# Nanobody mutants against a Bacillaceae helix-turn-helix protein

The target was a helix-turn-helix domain-containing protein from Bacillaceae.

Target sequence: MTKFVFANVDELREFMDKEVITTSEAIEIIGCSRQNLKQLVDHKTLNPIKSTNRDRLFLRKDIEGYKKKR

Starting nanobody, numbered sequentially rather than by an antibody scheme: QVQLQESGGGLVQSGGSLRLSCAASRNISGFIEMGWYRQAPGNQRELVASIILKLFYLYVDSVKGRFTISRDIAENTVYLQMNSLNPEDTAVYYCKGEEDIRDRIYTYWGKGTQVTVSS

Predicted complex (target, then binder):
Amino acid sequence: MTKFVFANVDELREFMDKEVITTSEAIEIIGCSRQNLKQLVDHKTLNPIKSTNRDRLFLRKDIEGYKKKR
Amino acid sequence: QVQLQESGGGLVQSGGSLRLSCAASRNISGFIEMGWYRQAPGNQRELVASIILKLFYLYVDSVKGRFTISRDIAENTVYLQMNSLNPEDTAVYYCKGEEDIRDRIYTYWGKGTQVTVSS
Repeated sequence: MTKFVFANVDELREFMDKEVITTSEAIEIIGCSRQNLKQLVDHKTLNPIKSTNRDRLFLRKDIEGYKKKR
Repeated sequence: QVQLQESGGGLVQSGGSLRLSCAASRNISGFIEMGWYRQAPGNQRELVASIILKLFYLYVDSVKGRFTISRDIAENTVYLQMNSLNPEDTAVYYCKGEEDIRDRIYTYWGKGTQVTVSS
């Protein structure tokens, strides 16, 4: 299981600003529709780190990794 | 509603070790944060260590390399392994849990467990 360790809140904020992305950012990177992304999540091809009623958060590396393998 | 129960505190000599446990009354797999805070007399409650979104492990600088936070999902329990303790670690240690249910944030605190480190 991937694990990230931070010495303080500022390191965490900096990492999240660069490496945690929204659904809108993810679909732009992949070049897919929102419906396609939802299917990828429902089928567990992509796994968000957090989901809300309005949005999902992903690791950038997971999205970029999926794009490369496609 | 979630109940958090700390255990494992006590009196230990400087240089010693303790392991704190925090048992939750229900499943913690969906929590956005589980962590440990502490409060010494005359001070504000401060972060010690926390696990955020299952992936992000955050430690305050004064405990880095000495304390390790971990969790056991099957037991709904979070742990704090405290090594190389010194008298400045003396405090009441509180377990915190935080979850998002339908876009509302719920925060839970345990009642605390005393850790006393003698010189």

All structures, and all verdicts on whether a mutation helped, hurt or preserved binding, came from computation rather than measurement.

## L53F and D100S

The starting design was the first incumbent, or best design so far. Its Leu53 (CDR2) rested against target Lys50, and its Asp100 (CDR3) formed a salt bridge with the same lysine. The mutant ranked worse. It could not be placed reliably on the target. Serine cannot supply the lost negative charge, though the bulkier phenylalanine may also have mattered.

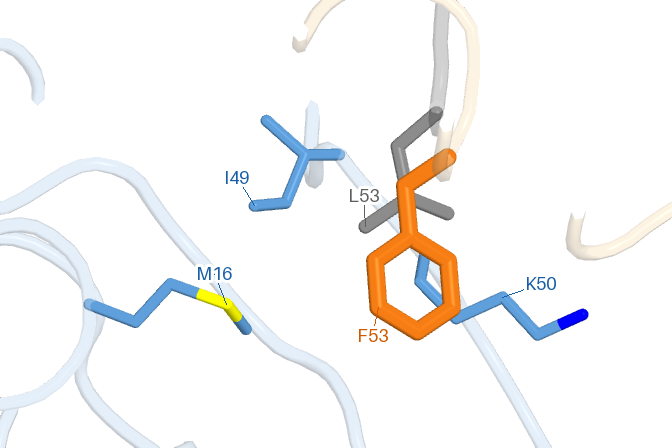
L53F near target Met16, Ile49 and Lys50, with the old side chain gray, the new one orange and target residues blue. These views use one predicted model apiece and draw its polar contacts as dashes; the description keeps to bonds found in a majority of the models.

## Y57S and D100E

Tyr57 (CDR2) lay against target Lys3 and Val5 and made backbone hydrogen bonds with Phe4 and Phe6, while Asp100 paired with Lys50. This mutant came out far behind in the prediction, without a dependable binding mode. Glutamate kept the charge, so losing the aromatic cover over the target strand seemed the likelier cause.

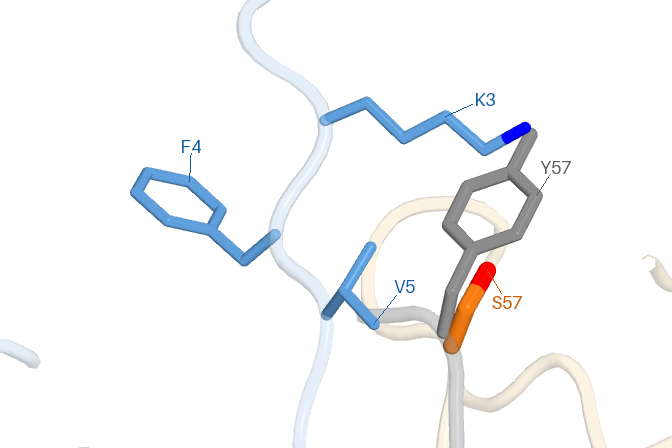
Y57S beside target Lys3, Phe4 and Val5.

## L53N and Y57F

Leu53 touched target Lys50, and Tyr57 covered target Lys3 and Val5. Predicted binding was much weaker, and the arrangement of the complex was uncertain. Phenylalanine removed only a hydroxyl, which cast suspicion on the polar asparagine, but neither mutation was tested alone.

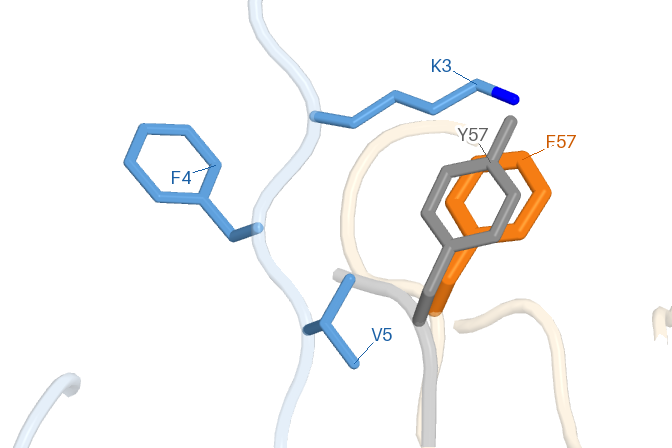
Y57F beside target Lys3, Phe4 and Val5.

## Y57V and D103H

Tyr57 ran along the target's Lys3–Phe6 stretch, and Asp103 (CDR3) leaned on target Asn53. The pair ranked far worse and gave no trustworthy complex. Valine suits a strand but may have been too short to replace the ring's packing. Histidine's share of the loss was unknown.

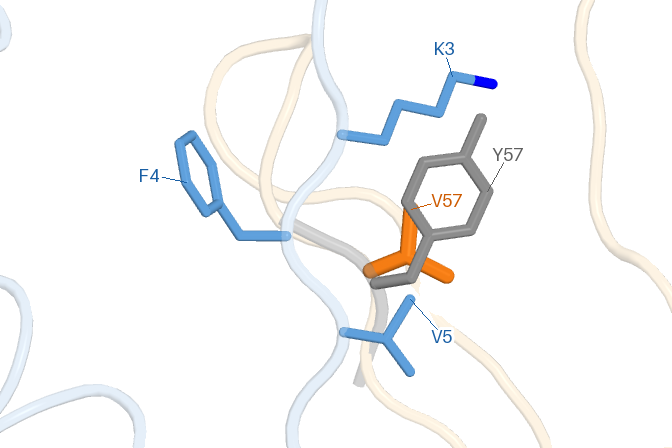
Y57V beside target Lys3, Phe4 and Val5.

## I32D and Y57W

Ile32 (CDR1) contacted target Lys50, and Tyr57 sat over target Lys3 and Val5. The prediction put this mutant about level with the incumbent, which stayed. Asp32 formed a salt bridge with Lys50, and Trp57 kept the tyrosine's packing and backbone hydrogen bonds. A lysine offers both a hydrocarbon stem and a charged tip, which may explain why either partner suited it.

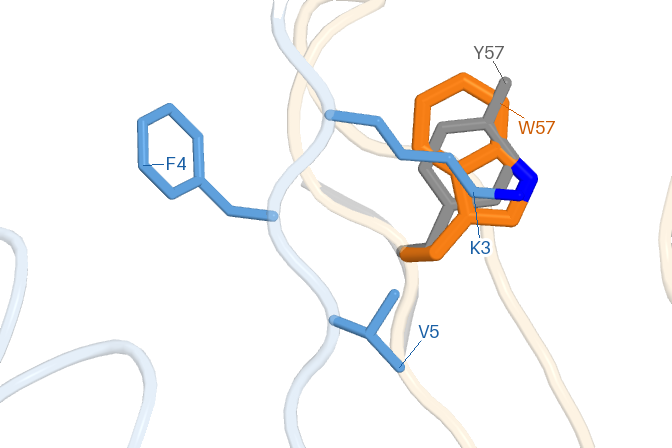
Y57W beside target Lys3, Phe4 and Val5.

## L58Y and D103N

Leu58 (CDR2) nestled against target Phe6, Asn8 and Val9, and Asp103 touched target Asn53. The mutant was predicted to bind far more weakly, and its position on the target was unresolved. Asparagine preserved the aspartate's shape, so crowding by the tyrosine ring was the more plausible explanation.

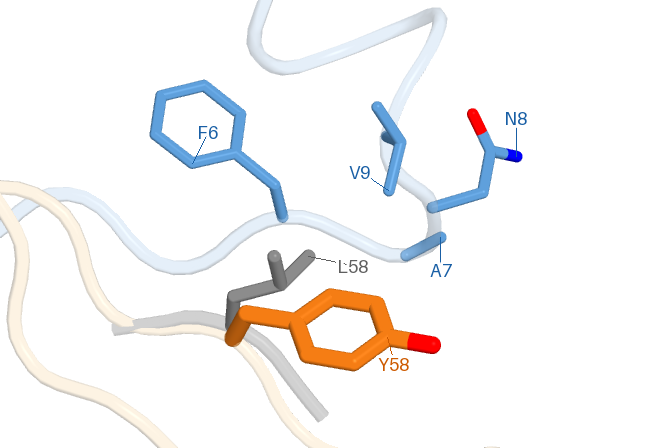
L58Y near target Phe6, Ala7, Asn8 and Val9.

## L53W and D100L

Leu53 and Asp100 both engaged target Lys50, by packing and by charge respectively. With both replaced, the design fell far behind in the prediction. No reliable complex emerged. The salt bridge was no longer possible, and tryptophan may have been too large for the leucine's place.

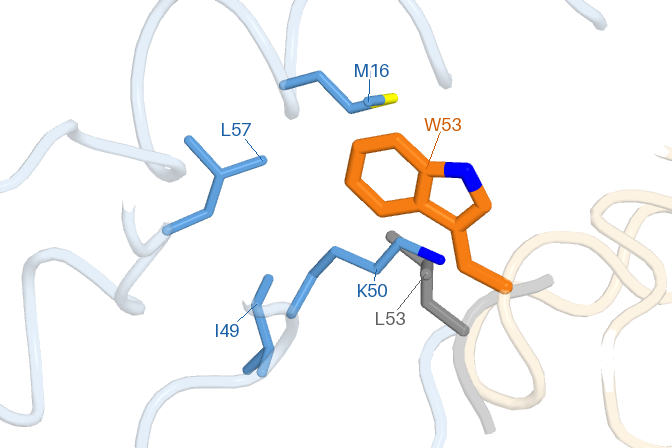
L53W near target Met16, Ile49, Lys50 and Leu57.

## E33L and L55Q

Glu33 (CDR1) had no consistent contact with the target. Leu55 (CDR2) touched target Phe4 and Ile49 and made a backbone hydrogen bond with Phe4. The mutant came out ahead in the prediction and became the incumbent, carrying both mutations forward.

Gln55 kept the backbone bond, packed against target Met1 and hydrogen-bonded to the backbone of Thr2, while Leu58 lost touch with target Val9. The glutamine amide may have secured the target's N-terminus as leucine could not. Leu33 also made no lasting contact, but an indirect contribution remained possible.

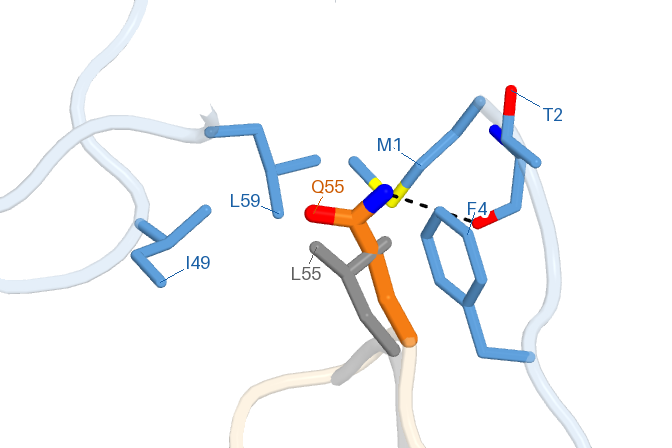
L55Q among target Met1, Thr2, Phe4, Ile49 and Leu59.

## F56V and L58V

Phe56 (CDR2) occupied a hydrophobic patch formed by target Phe4, Phe6, Leu12, Phe15, Ile49 and Leu59. Leu58 now touched target Phe6, Ala7 and Asn8. The double valine mutant ranked far worse, with no credible placement. Shortening both side chains probably left this surface underfilled.

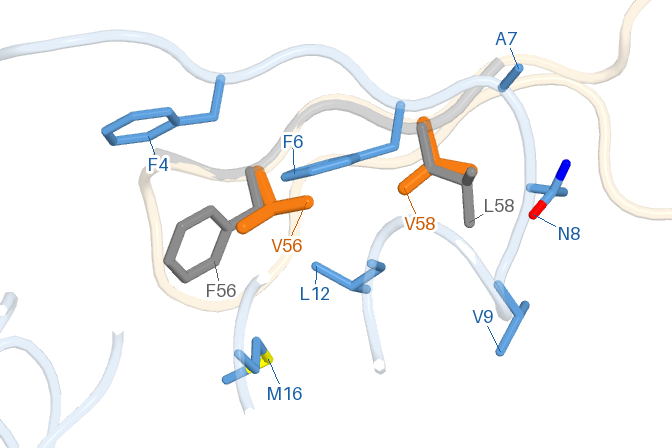
F56V and L58V laid onto the earlier design's pose, near target Phe4, Phe6, Val9 and Leu12.

## I52V and L58F

Ile52 (CDR2) only grazed target Leu12, and Leu58 lay against target Phe6, Ala7 and Asn8. Much weaker binding was predicted, and the mode of binding was unclear. Together with L58Y, this suggested that a ring fitted poorly at position 58, although trimming Ile52 could have disturbed the nanobody's own packing.

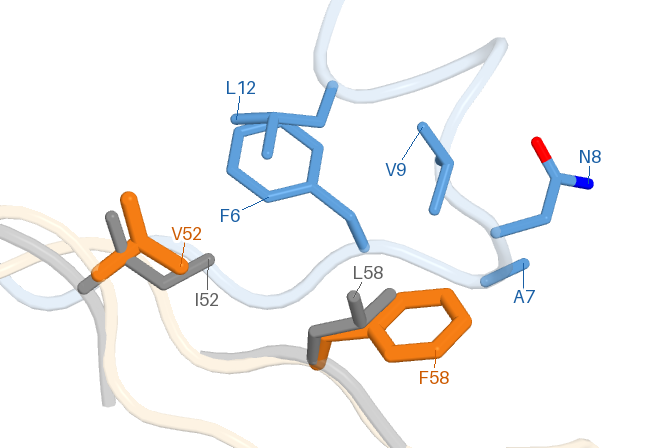
L58F and I52V near target Phe6, Asn8, Val9 and Leu12.

## S29D and L53G

Ser29 (CDR1) made no regular contact with the target, whereas Leu53 pressed against target Lys50. The prediction placed the mutant far behind and did not settle on a complex. Glycine removed the packing side chain and may have loosened CDR2, but the added charge at position 29 could not be ruled out.

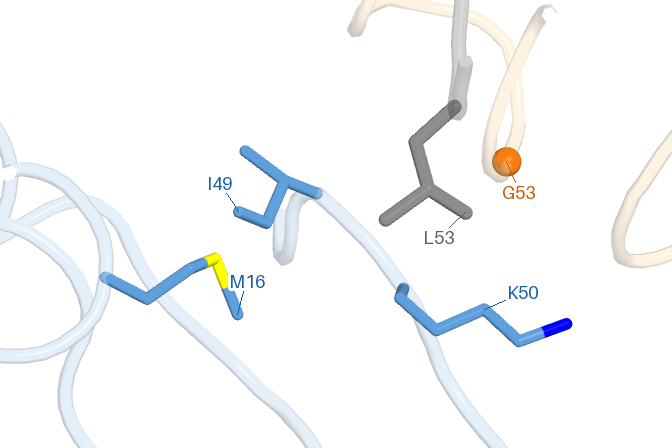
L53G near target Met16, Ile49 and Lys50.

## F56L and Y59R

Phe56 filled the target's hydrophobic patch. Tyr59 (CDR2) rested on target Val5 and shared a backbone hydrogen bond with Phe6. This mutant was predicted to bind more tightly and took over as incumbent with both mutations.

Leu56 kept the patch contacts except target Leu59, and Arg59 kept the backbone bond but left Val5. Nanobody Leu53 newly reached target Ile49. The smaller leucine may have let CDR2 settle differently, though the contacts did not clearly explain the gain.

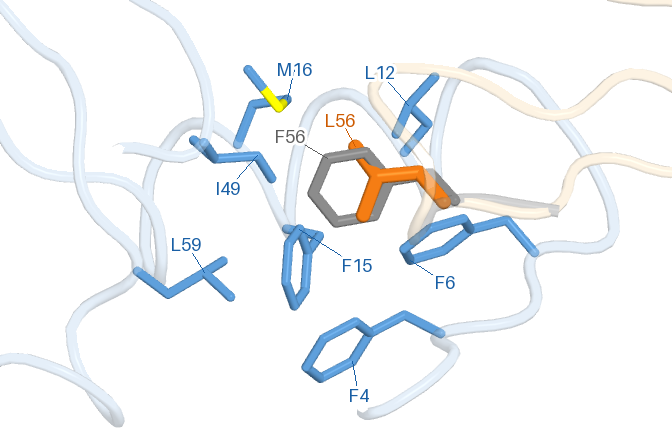
F56L among target Phe4, Phe6, Leu12, Phe15, Ile49 and Leu59.

## R59V and D103L

Arg59 made a backbone hydrogen bond with target Phe6. In this incumbent, Asp103 packed against target Asn53 and hydrogen-bonded to its side chain and backbone. The mutant ranked worse. Val59 retained the backbone bond, but Leu103 lost steady contact, and Ile32 and Asp100 no longer packed on target Lys50. A hydrophobic residue beside that polar target loop may have shifted CDR3.

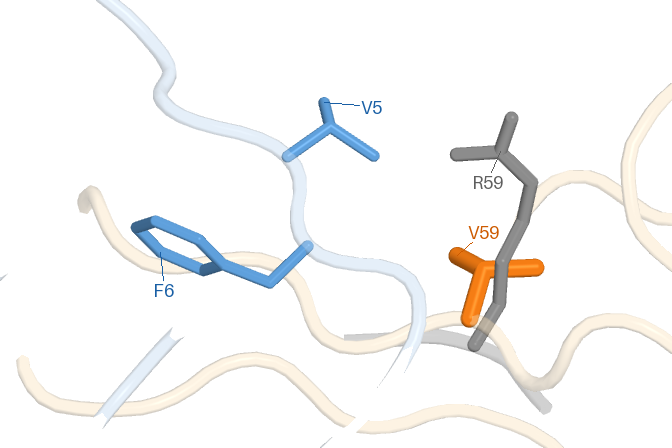
R59V beside target Val5 and Phe6.

## I52L and L56Y

Ile52 brushed target Leu12, and Leu56 sat among target Phe4, Phe6, Leu12, Phe15 and Ile49. The mutant came out far behind in the prediction and could not be positioned with confidence. Phenylalanine had fitted at position 56, so burying a hydroxyl was a likelier problem than the ring itself. I52L may have added to it.

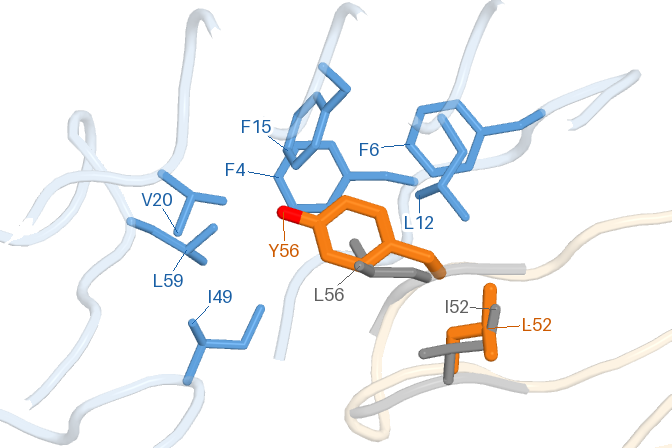
L56Y and I52L laid onto the earlier design's pose, near target Phe4, Phe6, Leu12 and Phe15.

## L58I and R59Y

Leu58 touched target Phe6 and Asn8, while Arg59 met target Phe6 through its backbone. Tighter binding was predicted, and the mutant became the incumbent, keeping Ile58 and the restored Tyr59.

Ile58 extended its contacts to target Val9 and Leu12, and Tyr59 again covered Val5 while holding the backbone bond. Both additions buried nonpolar surface, and either could have produced the gain.

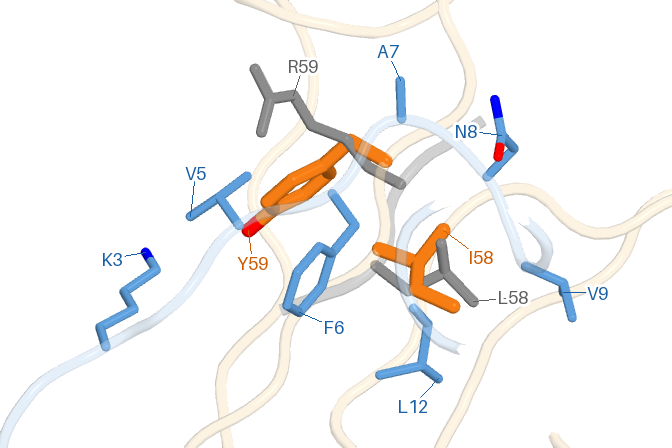
L58I and R59Y near target Val5, Phe6, Asn8, Val9 and Leu12.

## Y57L and D103W

Tyr57 still covered target Lys3 and Val5 and paired with the backbone of Phe4 and Phe6. Asp103 touched target Asn53. The result ranked far worse and lacked a reliable binding mode. Leucine may have been a poor substitute for a broad ring, or tryptophan too bulky beside the target loop.

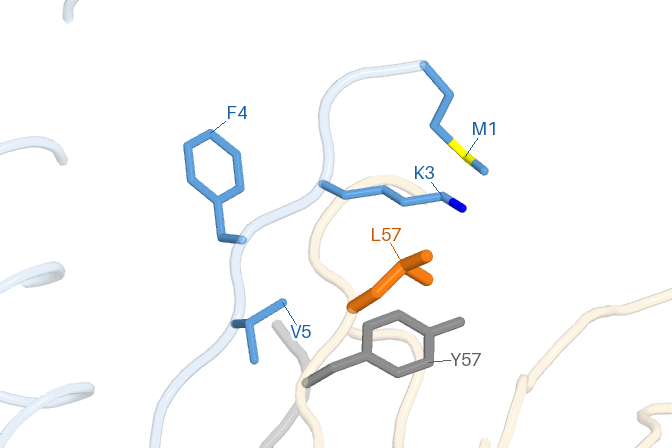
Y57L beside target Met1, Lys3, Phe4 and Val5.

## L56F and D103G

Leu56 occupied the target's hydrophobic patch, and Asp103 rested against target Asn53. Predicted binding was essentially unchanged, so the incumbent remained. Phe56 regained target Leu59, Leu53 lost target Ile49, and Gly103 made no steady contact. Unless the effects cancelled, either leucine or phenylalanine served at position 56 and the Asn53 contact was dispensable.

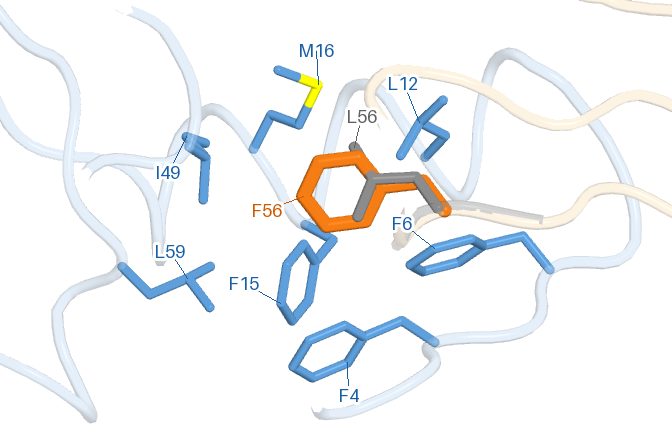
L56F among target Phe4, Phe6, Leu12, Phe15, Ile49 and Leu59.

## Q55M and L56I

Gln55 touched target Met1 and hydrogen-bonded to the backbones of Thr2 and Phe4, while Leu56 packed into the hydrophobic patch. The mutant was predicted to bind much more weakly, and no convincing complex formed. Methionine lacks the amide, but so did the original Leu55. Isoleucine, branched near the backbone like the valine tried earlier, may have fitted the patch poorly.

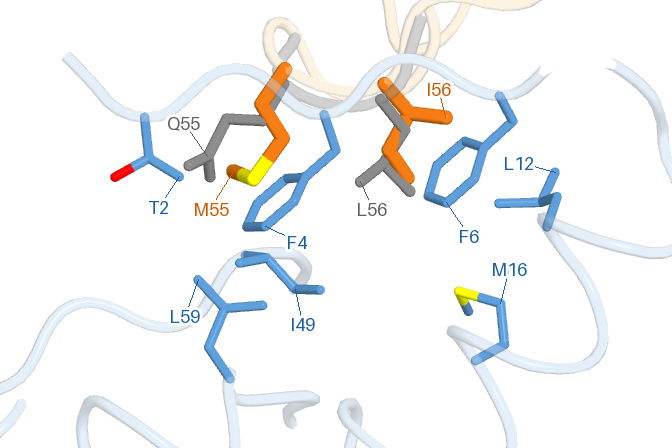
Q55M and L56I near target Thr2, Phe4, Phe6, Leu12 and Ile49.

## L53G and I58L

Leu53 lay against target Ile49 and Lys50, and Ile58 against target Phe6, Asn8, Val9 and Leu12. This mutant finished far behind in the prediction.

Gly53 scarcely reached Ile49, and Leu58 lost Phe6. Nanobody Asp61 gained a hydrogen bond to target Asn8, but Leu56 slipped off Leu12 and Phe15, and the Asp100–Lys50 salt bridge broke. Earlier incumbents had accommodated Leu58, so the glycine was the likelier source of the disruption.

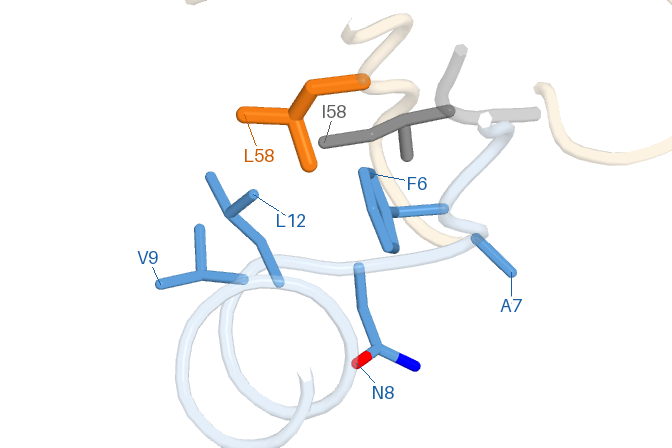
I58L near target Phe6, Ala7, Asn8, Val9 and Leu12.

## What the predictions favored

The best design overall was the incumbent produced by L58I and R59Y. It differed from the start by E33L, L55Q, F56L and L58I, ranked far better, and had a confidently predicted interface.

Final sequence: QVQLQESGGGLVQSGGSLRLSCAASRNISGFILMGWYRQAPGNQRELVASIILKQLYIYVDSVKGRFTISRDIAENTVYLQMNSLNPEDTAVYYCKGEEDIRDRIYTYWGKGTQVTVSS

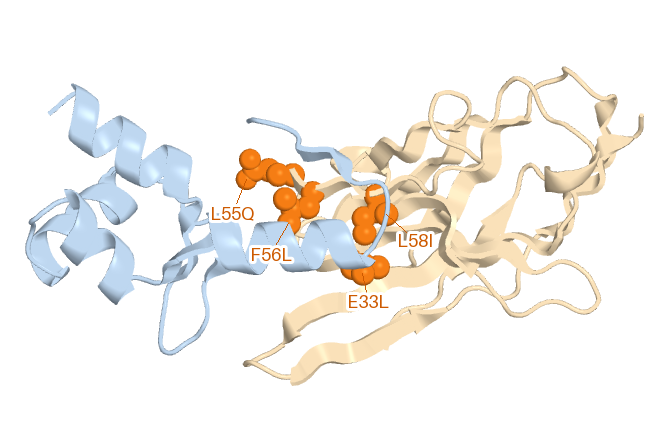
The final complex, with the target pale blue, the nanobody pale orange and side chains that differ from the start as orange spheres.

CDR2 carried most of the interface, with the backbones of residues 55, 57 and 59 pairing with target Phe4 and Phe6. The predictions favored glutamine at 55 to reach the target's N-terminus, tyrosine or tryptophan at 57 over Lys3 and Val5, and tyrosine at 59, although arginine was accommodated. The target's hydrophobic surface suited leucine or phenylalanine at 56 and isoleucine at 58.

Around target Lys50, the favored arrangement was leucine at 53, aspartate at 100 for the salt bridge, and isoleucine or aspartate at 32. Asp103 appeared less essential.

Every mutant carried paired mutations, so the warnings applied to combinations. The predictions disfavored those that replaced Ile52, Leu53 or Asp100, put valine, isoleucine or tyrosine at 56, used serine, valine, leucine or phenylalanine at 57, or placed valine or an aromatic ring at 58.